Interviewer: The target is an arylsulfatase from the Terrabacteria group, possibly a single domain of it, and the binder is a nanobody.

Target sequence: MSTIGFLHTAEVHVATFRALVASLAPGWTDRHVVDPSLLADARAGVPVAQRVRARLGELAGVDVVVCTCSTIGPDAERAGALRGDRPMARAAVSVGGRIAVAYAVESTLEPTTGLLRDEDPSADLVLVPCLEAWECFEAGDLERYHSAIAERLREVDAEVIVLAQPSMAPAAELLPGRLVLSSPRAAVLAATKSG

Starting nanobody: QVQLQESGGGLVQAGGSLRLSCTASGRTFIIIYMGWFRQAPGKDREFVAAISGNGKYTDNAGSVKGRFTISRDNAKNTVYLQMNSLKPEDTAVYYCAATTTAAFLLEGEVNYWGQGTQVTVSS

The two are predicted to dock like this:
Amino acid sequence: MSTIGFLHTAEVHVATFRALVASLAPGWTDRHVVDPSLLADARAGVPVAQRVRARLGELAGVDVVVCTCSTIGPDAERAGALRGDRPMARAAVSVGGRIAVAYAVESTLEPTTGLLRDEDPSADLVLVPCLEAWECFEAGDLERYHSAIAERLREVDAEVIVLAQPSMAPAAELLPGRLVLSSPRAAVLAATKSG
Amino acid sequence: QVQLQESGGGLVQAGGSLRLSCTASGRTFIIIYMGWFRQAPGKDREFVAAISGNGKYTDNAGSVKGRFTISRDNAKNTVYLQMNSLKPEDTAVYYCAATTTAAFLLEGEVNYWGQGTQVTVSS
């Protein structure tokens, strides 16, 4: 029996990743640690590395640990967890064209672009801030959150769109005909495959 | 919408070499990964090798590592599988595969399959 552990910064991700594990990795069990204060403090410029390590320690003993938050991803990876957004970043650069990077939280920008450049230093990035959408997410208005994101991306000139935050993933359904990549599905597949 | 055309299969003696080709065609689709699976009689289809659309990332199954090399020609939208030091155990139908939606080439994430090409390695 294999177990996957997740570190999230939003409660909404528990149900999302539980469903993905059930669908993509039957026979695995899932454990979740949620700490919204990690994102809040990172956005405020407060170092969170030691607290990220501590929360990951609550998942000790599982077979694999994934951090699903883009902002704290670098801290989580340094502490030995998988970054949930790395498989998405690799897929994006694997296309070989212009990448539109959509983000709703400013603190996500540097970790996401650094990740893409880590995968391909020559990546051709266009940045698409969707900062006004974040208020909708915080208010629990997910339909407006996703529609605001999709509106910003509808006309973007890029071969691939990267939705930098896992909360943004459902916006892909509002962009038919576009190649839109997000982290949740790819993260579960990457973490549960053996190679 | 995407069509995969394989070529290069055939009969070869053990220790020999073959090069398979797979060309992707169709209306404008962005391919994230292309590669090869194979299926021997009575066995499950298994992963062989994959290469990313930009050619930068490759992966090989352990059973063929060191003997098979995957590559691509960016200008021709063609992926090659160079198979060296062939063994009777490599006898199988080889299928080209591509994904346009997934971060890596897993059988359940393949969007397009080729028709398959037979490789037979005689002892």

Where is the site?

Designer: It spans target helices carrying Arg90 to Val95 and Arg185 to Lys193, plus loop residues including Asp120 and Gly177 to Leu181. Numbering is sequential along each chain, with no antibody scheme. Every structure and outcome here is computed, not measured. Each round is compared with the parent sequence, the best design so far.

Interviewer: What happens with leucine in place of the binder's Ala102, in CDR3?

Designer: It ranks far higher and becomes the parent sequence. Alanine makes no steady contact, while leucine reaches the target's Ala186 and Leu189, plausibly burying a hydrophobic patch. Nearby, the binder's Ala103 shifts from target Pro87 to Arg90 and Ala91, and its Ile30 loses packing.

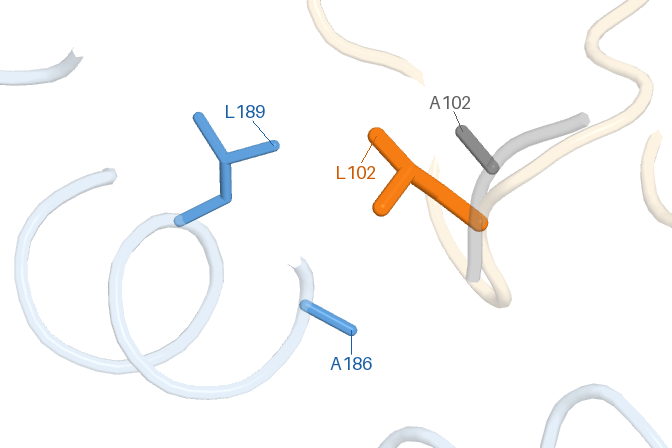
Leucine in place of Ala102 beside target Ala186 and Leu189, with the old side chain gray, the new one orange and target residues blue. These views use one predicted model apiece and draw its polar contacts as dashes; the text counts only contacts that most of the models share.

Interviewer: And leucine in place of Phe104, with tyrosine in place of Glu109?

Designer: The pair is predicted to bind far worse. In the parent, Phe104 lies against target Leu189, Ala190 and Lys193, and Glu109 forms a salt bridge with Arg185. The variant has no reliable placement, and either mutation could be responsible.

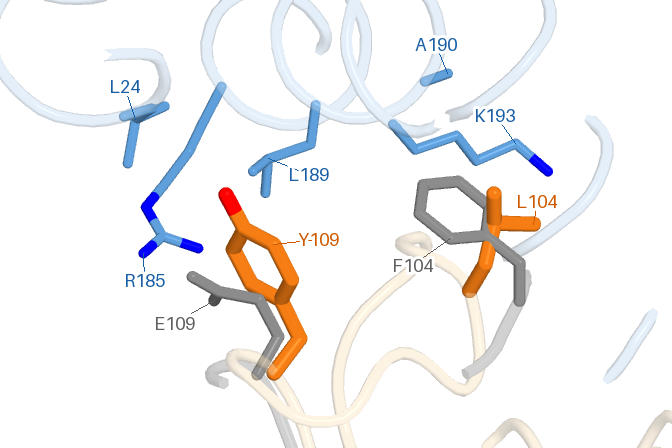
Leucine 104 and tyrosine 109, overlaid on the parent's pose, near target Arg185, Leu189, Ala190 and Lys193.

Interviewer: Serine in place of Ile30 in CDR1, with proline in place of Glu107 in CDR3?

Designer: That ranks lower. Isoleucine and serine both just graze target Leu179, and neither residue at 107 has a steady contact, so the contacts leave the drop unexplained.

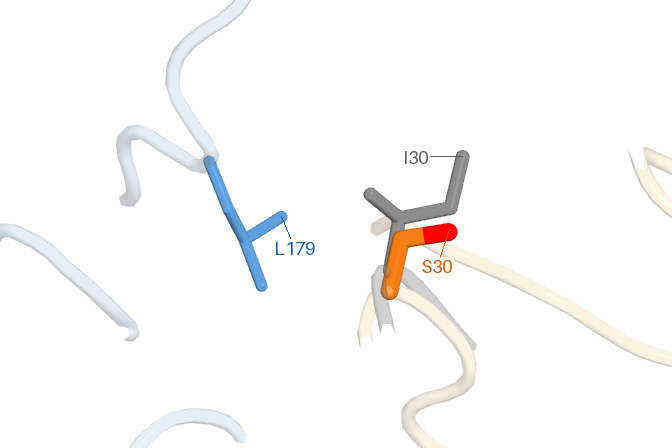
Serine in place of Ile30 near target Leu179.

Interviewer: What about leucine in place of Asn54, in CDR2?

Designer: The predicted effect is strongly negative. Asparagine hydrogen-bonds to the backbone of target Val93, and its own backbone pairs with Ser94. Leucine loses both bonds and rests on Gly96, while the binder's Phe104 leaves Lys193. A greasy side chain apparently cannot replace this polar anchor.

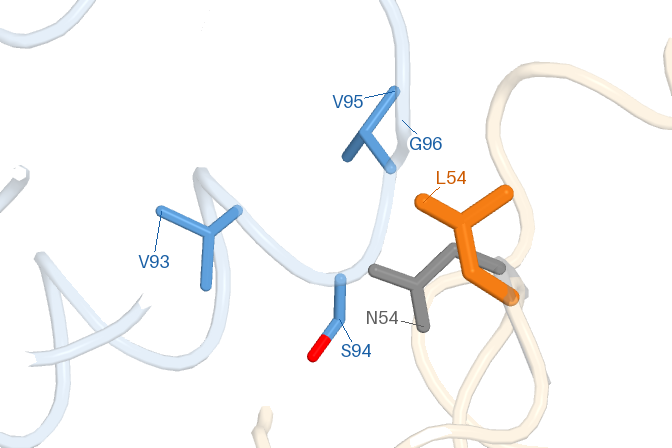
Leucine in place of Asn54 beside target Val93 through Gly96.

Interviewer: In CDR1, glutamine in place of Arg27 and aspartate in place of Tyr33?

Designer: Together they are far inferior by the score. Arg27 hydrogen-bonds to the backbone of target Gly177, and Tyr33 brushes Ser94. The variant's docking is uncertain, so the lost arginine cannot be separated from the new negative charge.

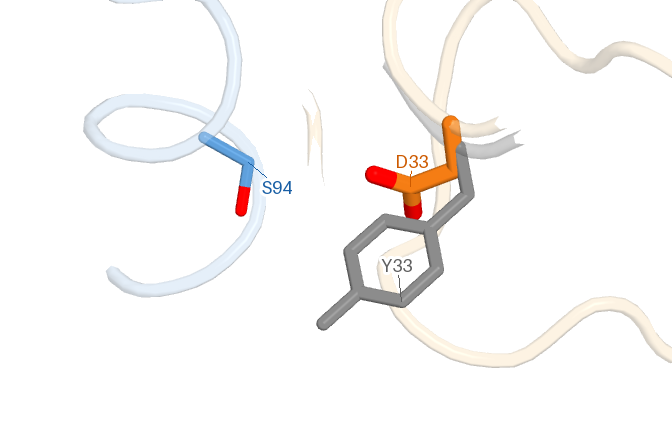
Aspartate in place of Tyr33, overlaid on the parent's pose, near target Ser94.

Interviewer: Phenylalanine in place of Ile32, with arginine in place of Tyr57 in CDR2?

Designer: This ranks far lower, with no dependable pose. Ile32 nestles against target Ala91 and Leu181, while Tyr57 lies on Arg90 and bonds to the Glu119 backbone. The ring may crowd its neighbors, or the new arginine may repel Arg90; neither mutation is isolated.

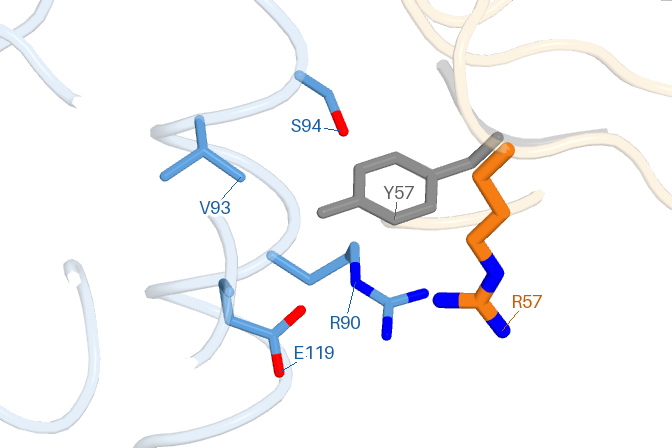
Arginine in place of Tyr57, overlaid on the parent's pose, near target Arg90, Val93, Ser94 and Glu119.

Interviewer: How does tryptophan in place of Ile30 fare?

Designer: It is predicted to bind worse. Isoleucine hardly reaches target Leu179, whereas tryptophan packs against both Leu179 and Gly177. The added contact does not explain the decline, though a bulky, rigid ring may fit this loop awkwardly.

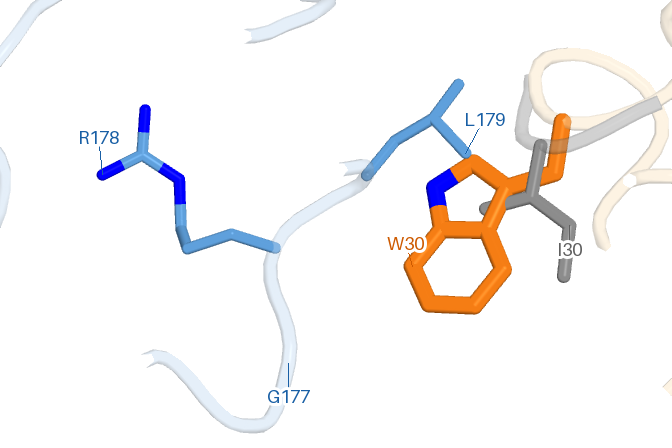
Tryptophan in place of Ile30 beside target Gly177, Arg178 and Leu179.

Interviewer: Alanine in place of Ser52, in CDR2?

Designer: It is far inferior by the score, and the binder cannot be placed with confidence. Serine's light touch on target Ser94 hardly accounts for that. Its hydroxyl might help hold CDR2 in shape.

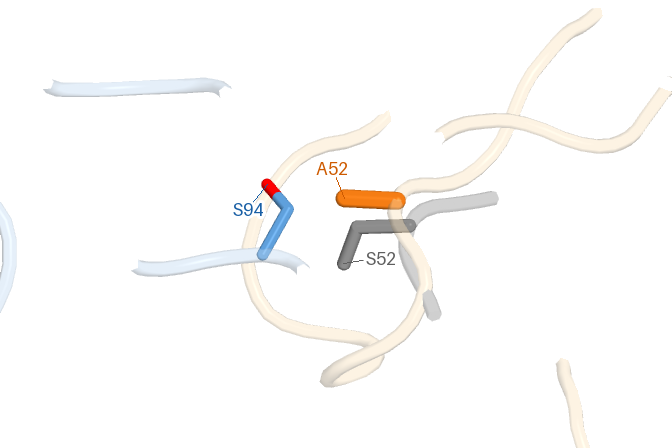
Alanine in place of Ser52, overlaid on the parent's pose, near target Ser94.

Interviewer: Tryptophan in place of Phe104?

Designer: The predicted effect is sharply negative. Phenylalanine sits on target Leu189, Ala190 and Lys193, but tryptophan yields no trustworthy arrangement. Being aromatic seems insufficient here, and the larger ring may not fit.

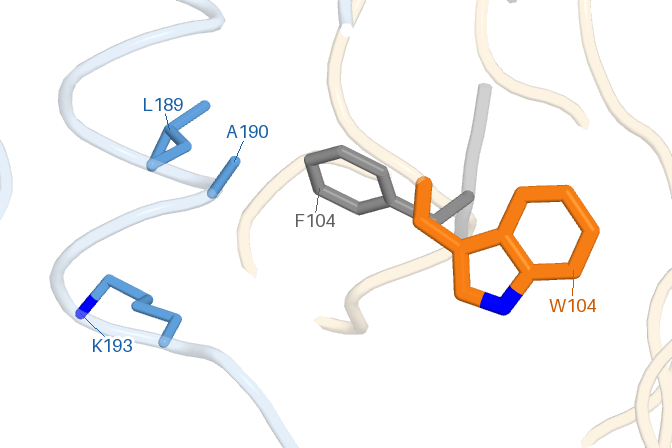
Tryptophan in place of Phe104, overlaid on the parent's pose, near target Leu189, Ala190 and Lys193.

Interviewer: Asparagine in place of Phe29 in CDR1, with serine in place of Gly53 in CDR2?

Designer: The pair ranks higher, and both enter the parent sequence. Phe29 skims target Val95 and Leu179, and asparagine skims only Leu179. Serine makes a backbone-to-backbone hydrogen bond with target Ser94, which the parent's glycine scarcely touches. Serine may steady the loop, but the credit belongs to the pair.

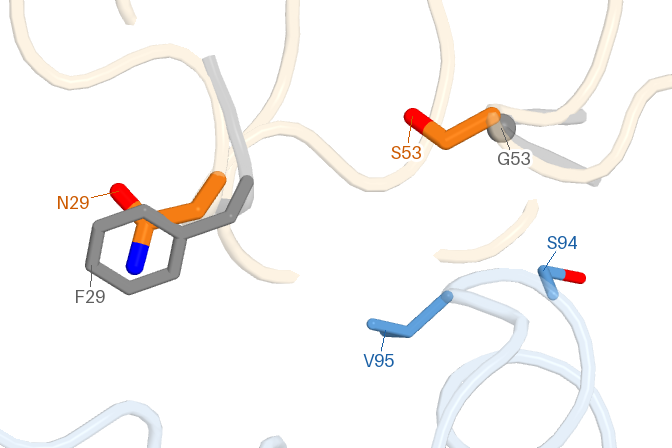
Serine 53 and asparagine 29, with target Ser94 and Val95.

Interviewer: Glutamate in place of Leu106, in CDR3?

Designer: That is predicted to bind far worse, with no convincing pose. Leucine covers target Leu189 and Lys193. Although glutamate could in principle pair with the lysine, a charge against Leu189 is probably costly.

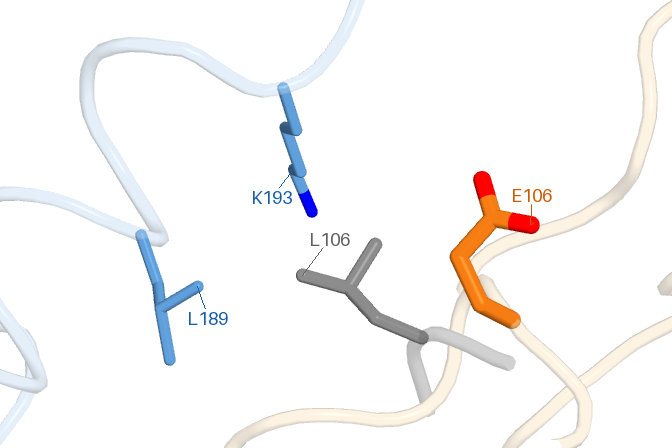
Glutamate in place of Leu106, overlaid on the parent's pose, near target Leu189 and Lys193.

Interviewer: Methionine in place of Ile30?

Designer: It is superior by the score and is carried forward. Where isoleucine only grazes target Leu179, methionine settles against Arg178 and Leu179. Since tryptophan also adds contact yet ranks lower, a slim, flexible chain may be what suits this loop.

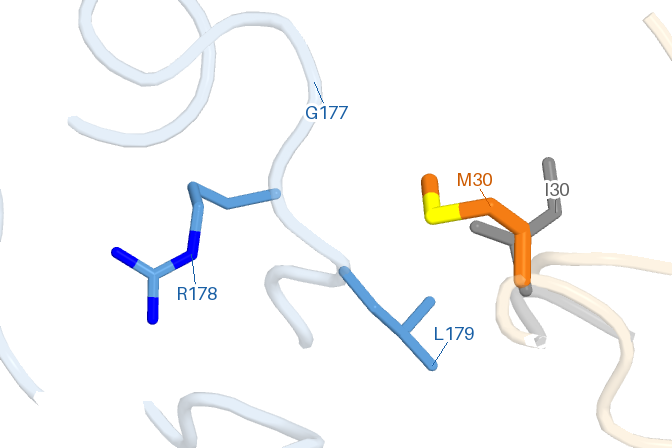
Methionine in place of Ile30 beside target Gly177, Arg178 and Leu179.

Interviewer: Proline in place of Phe104?

Designer: It ranks far lower. The packing on target Leu189 and Ala190 disappears, and proline makes no lasting contact. The binder's Ile32 and Ser53 gain Val95, but its Arg27 loses Gly177 and its Ala103 loses Arg90. Proline likely lacks the reach and may distort CDR3.

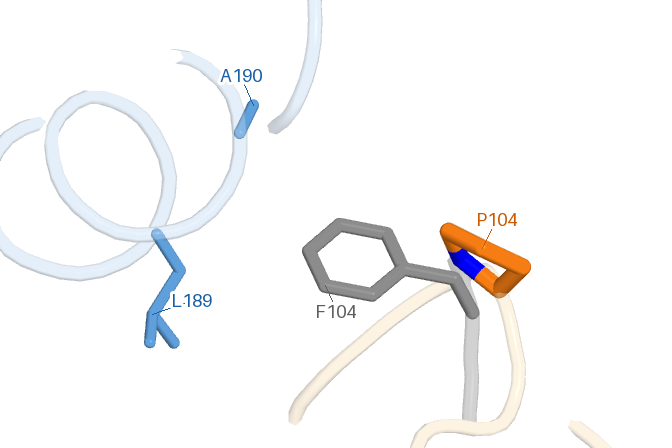
Proline in place of Phe104 near target Leu189 and Ala190.

Interviewer: Valine in place of Ile32, with leucine in place of Glu109?

Designer: The predicted effect is heavily negative. The shorter valine keeps target Ala91 but loses Leu179 and Leu181. Leucine keeps Leu189 but cannot form the Arg185 salt bridge, and the binder's Phe104 slips off Leu189. Any of these losses could contribute.

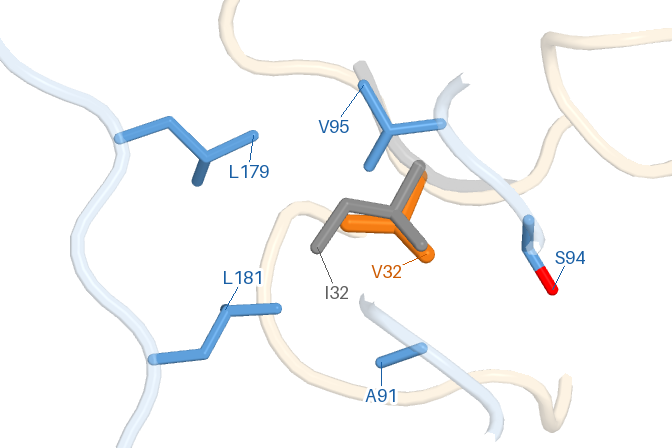
Valine in place of Ile32 among target Ala91, Ser94, Val95, Leu179 and Leu181.

Interviewer: Aspartate in place of Ser53?

Designer: This is far inferior by the score. Serine's backbone bonds to target Ser94, whereas the aspartate variant has no settled position. Glycine and serine both support a pose, so the extra bulk or charge is probably unwelcome.

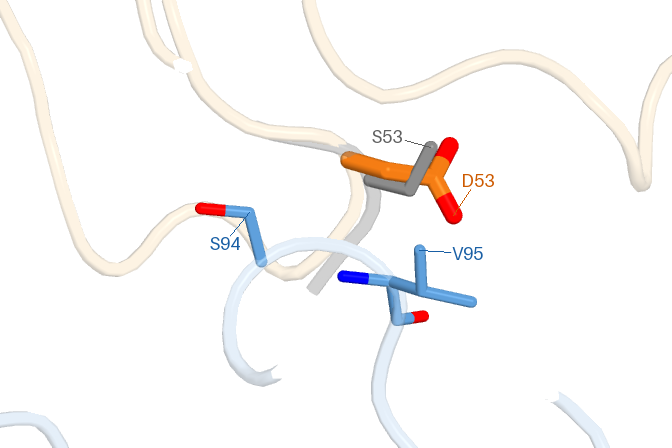
Aspartate in place of Ser53, overlaid on the parent's pose, near target Ser94 and Val95.

Interviewer: Serine in place of Leu102?

Designer: It is predicted to bind worse. Leucine packs against target Ala186 and Leu189, while serine merely brushes Leu189. New contacts elsewhere, with target Val95 and Pro87, do not compensate. Like alanine, serine seems too small to cover the patch.

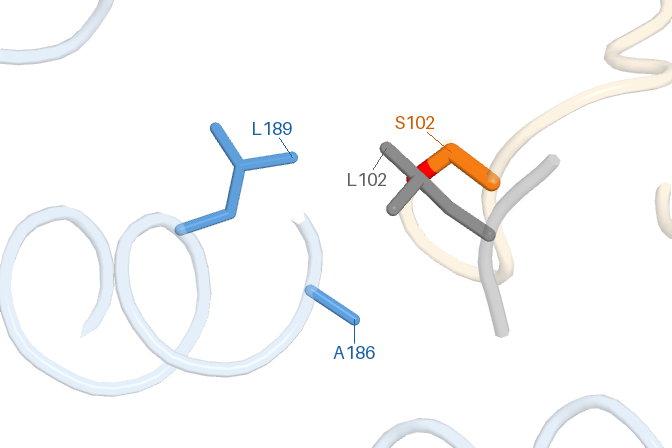
Serine in place of Leu102 beside target Ala186 and Leu189.

Interviewer: Glutamate in place of Asn54?

Designer: It ranks far lower, and its placement is unresolved. Asparagine bonds to target Val93 and Ser94. Its amide can donate a hydrogen bond to a backbone carbonyl, which neither charged glutamate nor leucine can do with its side chain, and that may explain both results.

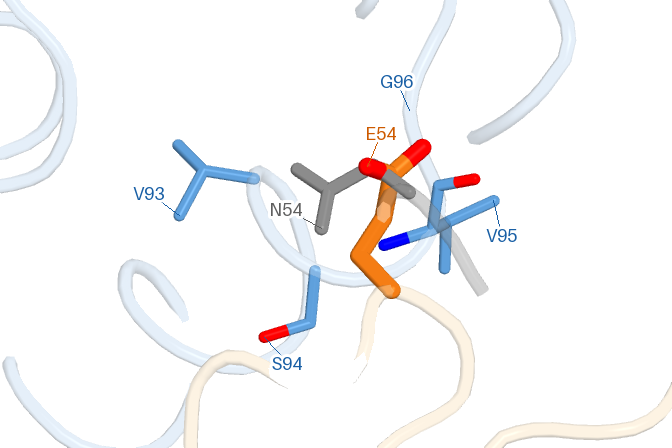
Glutamate in place of Asn54, overlaid on the parent's pose, near target Val93 through Gly96.

Interviewer: Leucine in place of Ala103, in CDR3?

Designer: The predicted effect is large and negative. Alanine fits against target Arg90 and Ala91, whereas leucine makes only glancing contact with Pro87 and Ala91. The larger side chain probably keeps the loop from seating closely.

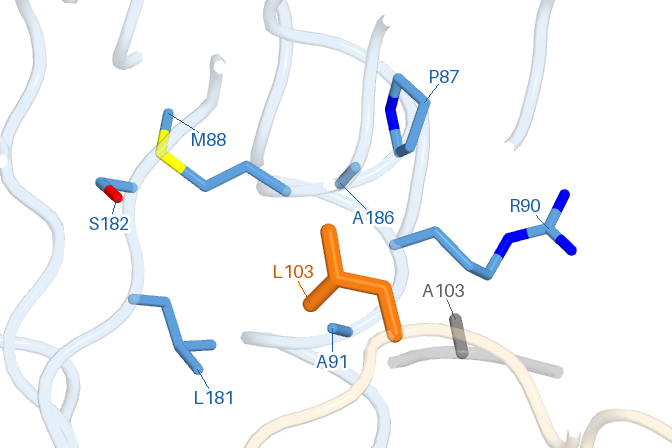
Leucine in place of Ala103 among target Pro87, Arg90, Ala91, Leu181 and Ala186.

Interviewer: Which design comes out best overall?

Designer: The one with Asn29, Met30, Ser53 and Leu102. It ranks far higher than the start, and its predicted interface is confident.

Final nanobody: QVQLQESGGGLVQAGGSLRLSCTASGRTNMIIYMGWFRQAPGKDREFVAAISSNGKYTDNAGSVKGRFTISRDNAKNTVYLQMNSLKPEDTAVYYCAATTTLAFLLEGEVNYWGQGTQVTVSS

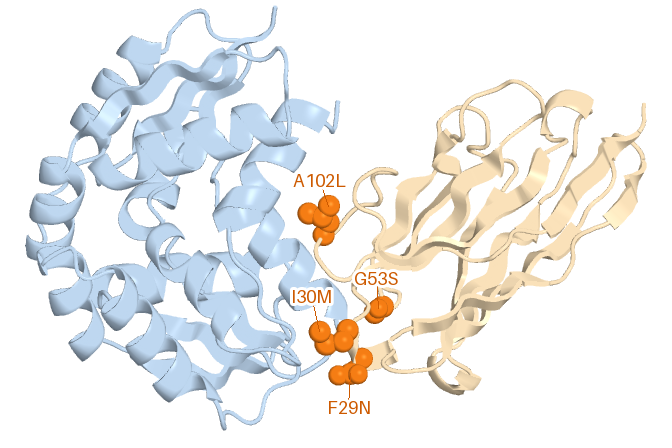
The whole final complex, with the target pale blue, the binder pale orange and side chains that differ from the start as orange spheres.

Interviewer: So what does this target want from a binder?

Designer: The predictions favor hydrophobic cover around target Leu189, supplied by the binder's Leu102, Phe104 and Leu106, with a small Ala103 against Arg90 and Ala91. At target Val93 and Ser94, they favor compact, neutral, polar residues: Ser52, Ser53 and Asn54. Beside target Leu179, they favor a flexible Met30.

The binder's Ile32 adds hydrophobic packing, Arg27 and Tyr57 bond to the target backbone, and Glu109 pairs with target Arg185. These look worth keeping, though they change only in paired mutations. The binder's Lys56 also pairs with target Asp120, but is never varied.

The predictions disfavor acids at binder positions 53, 54 and 106, leucine at 54 or 103, tryptophan at 30 or 104, proline at 104, alanine at 52 and small side chains at 102.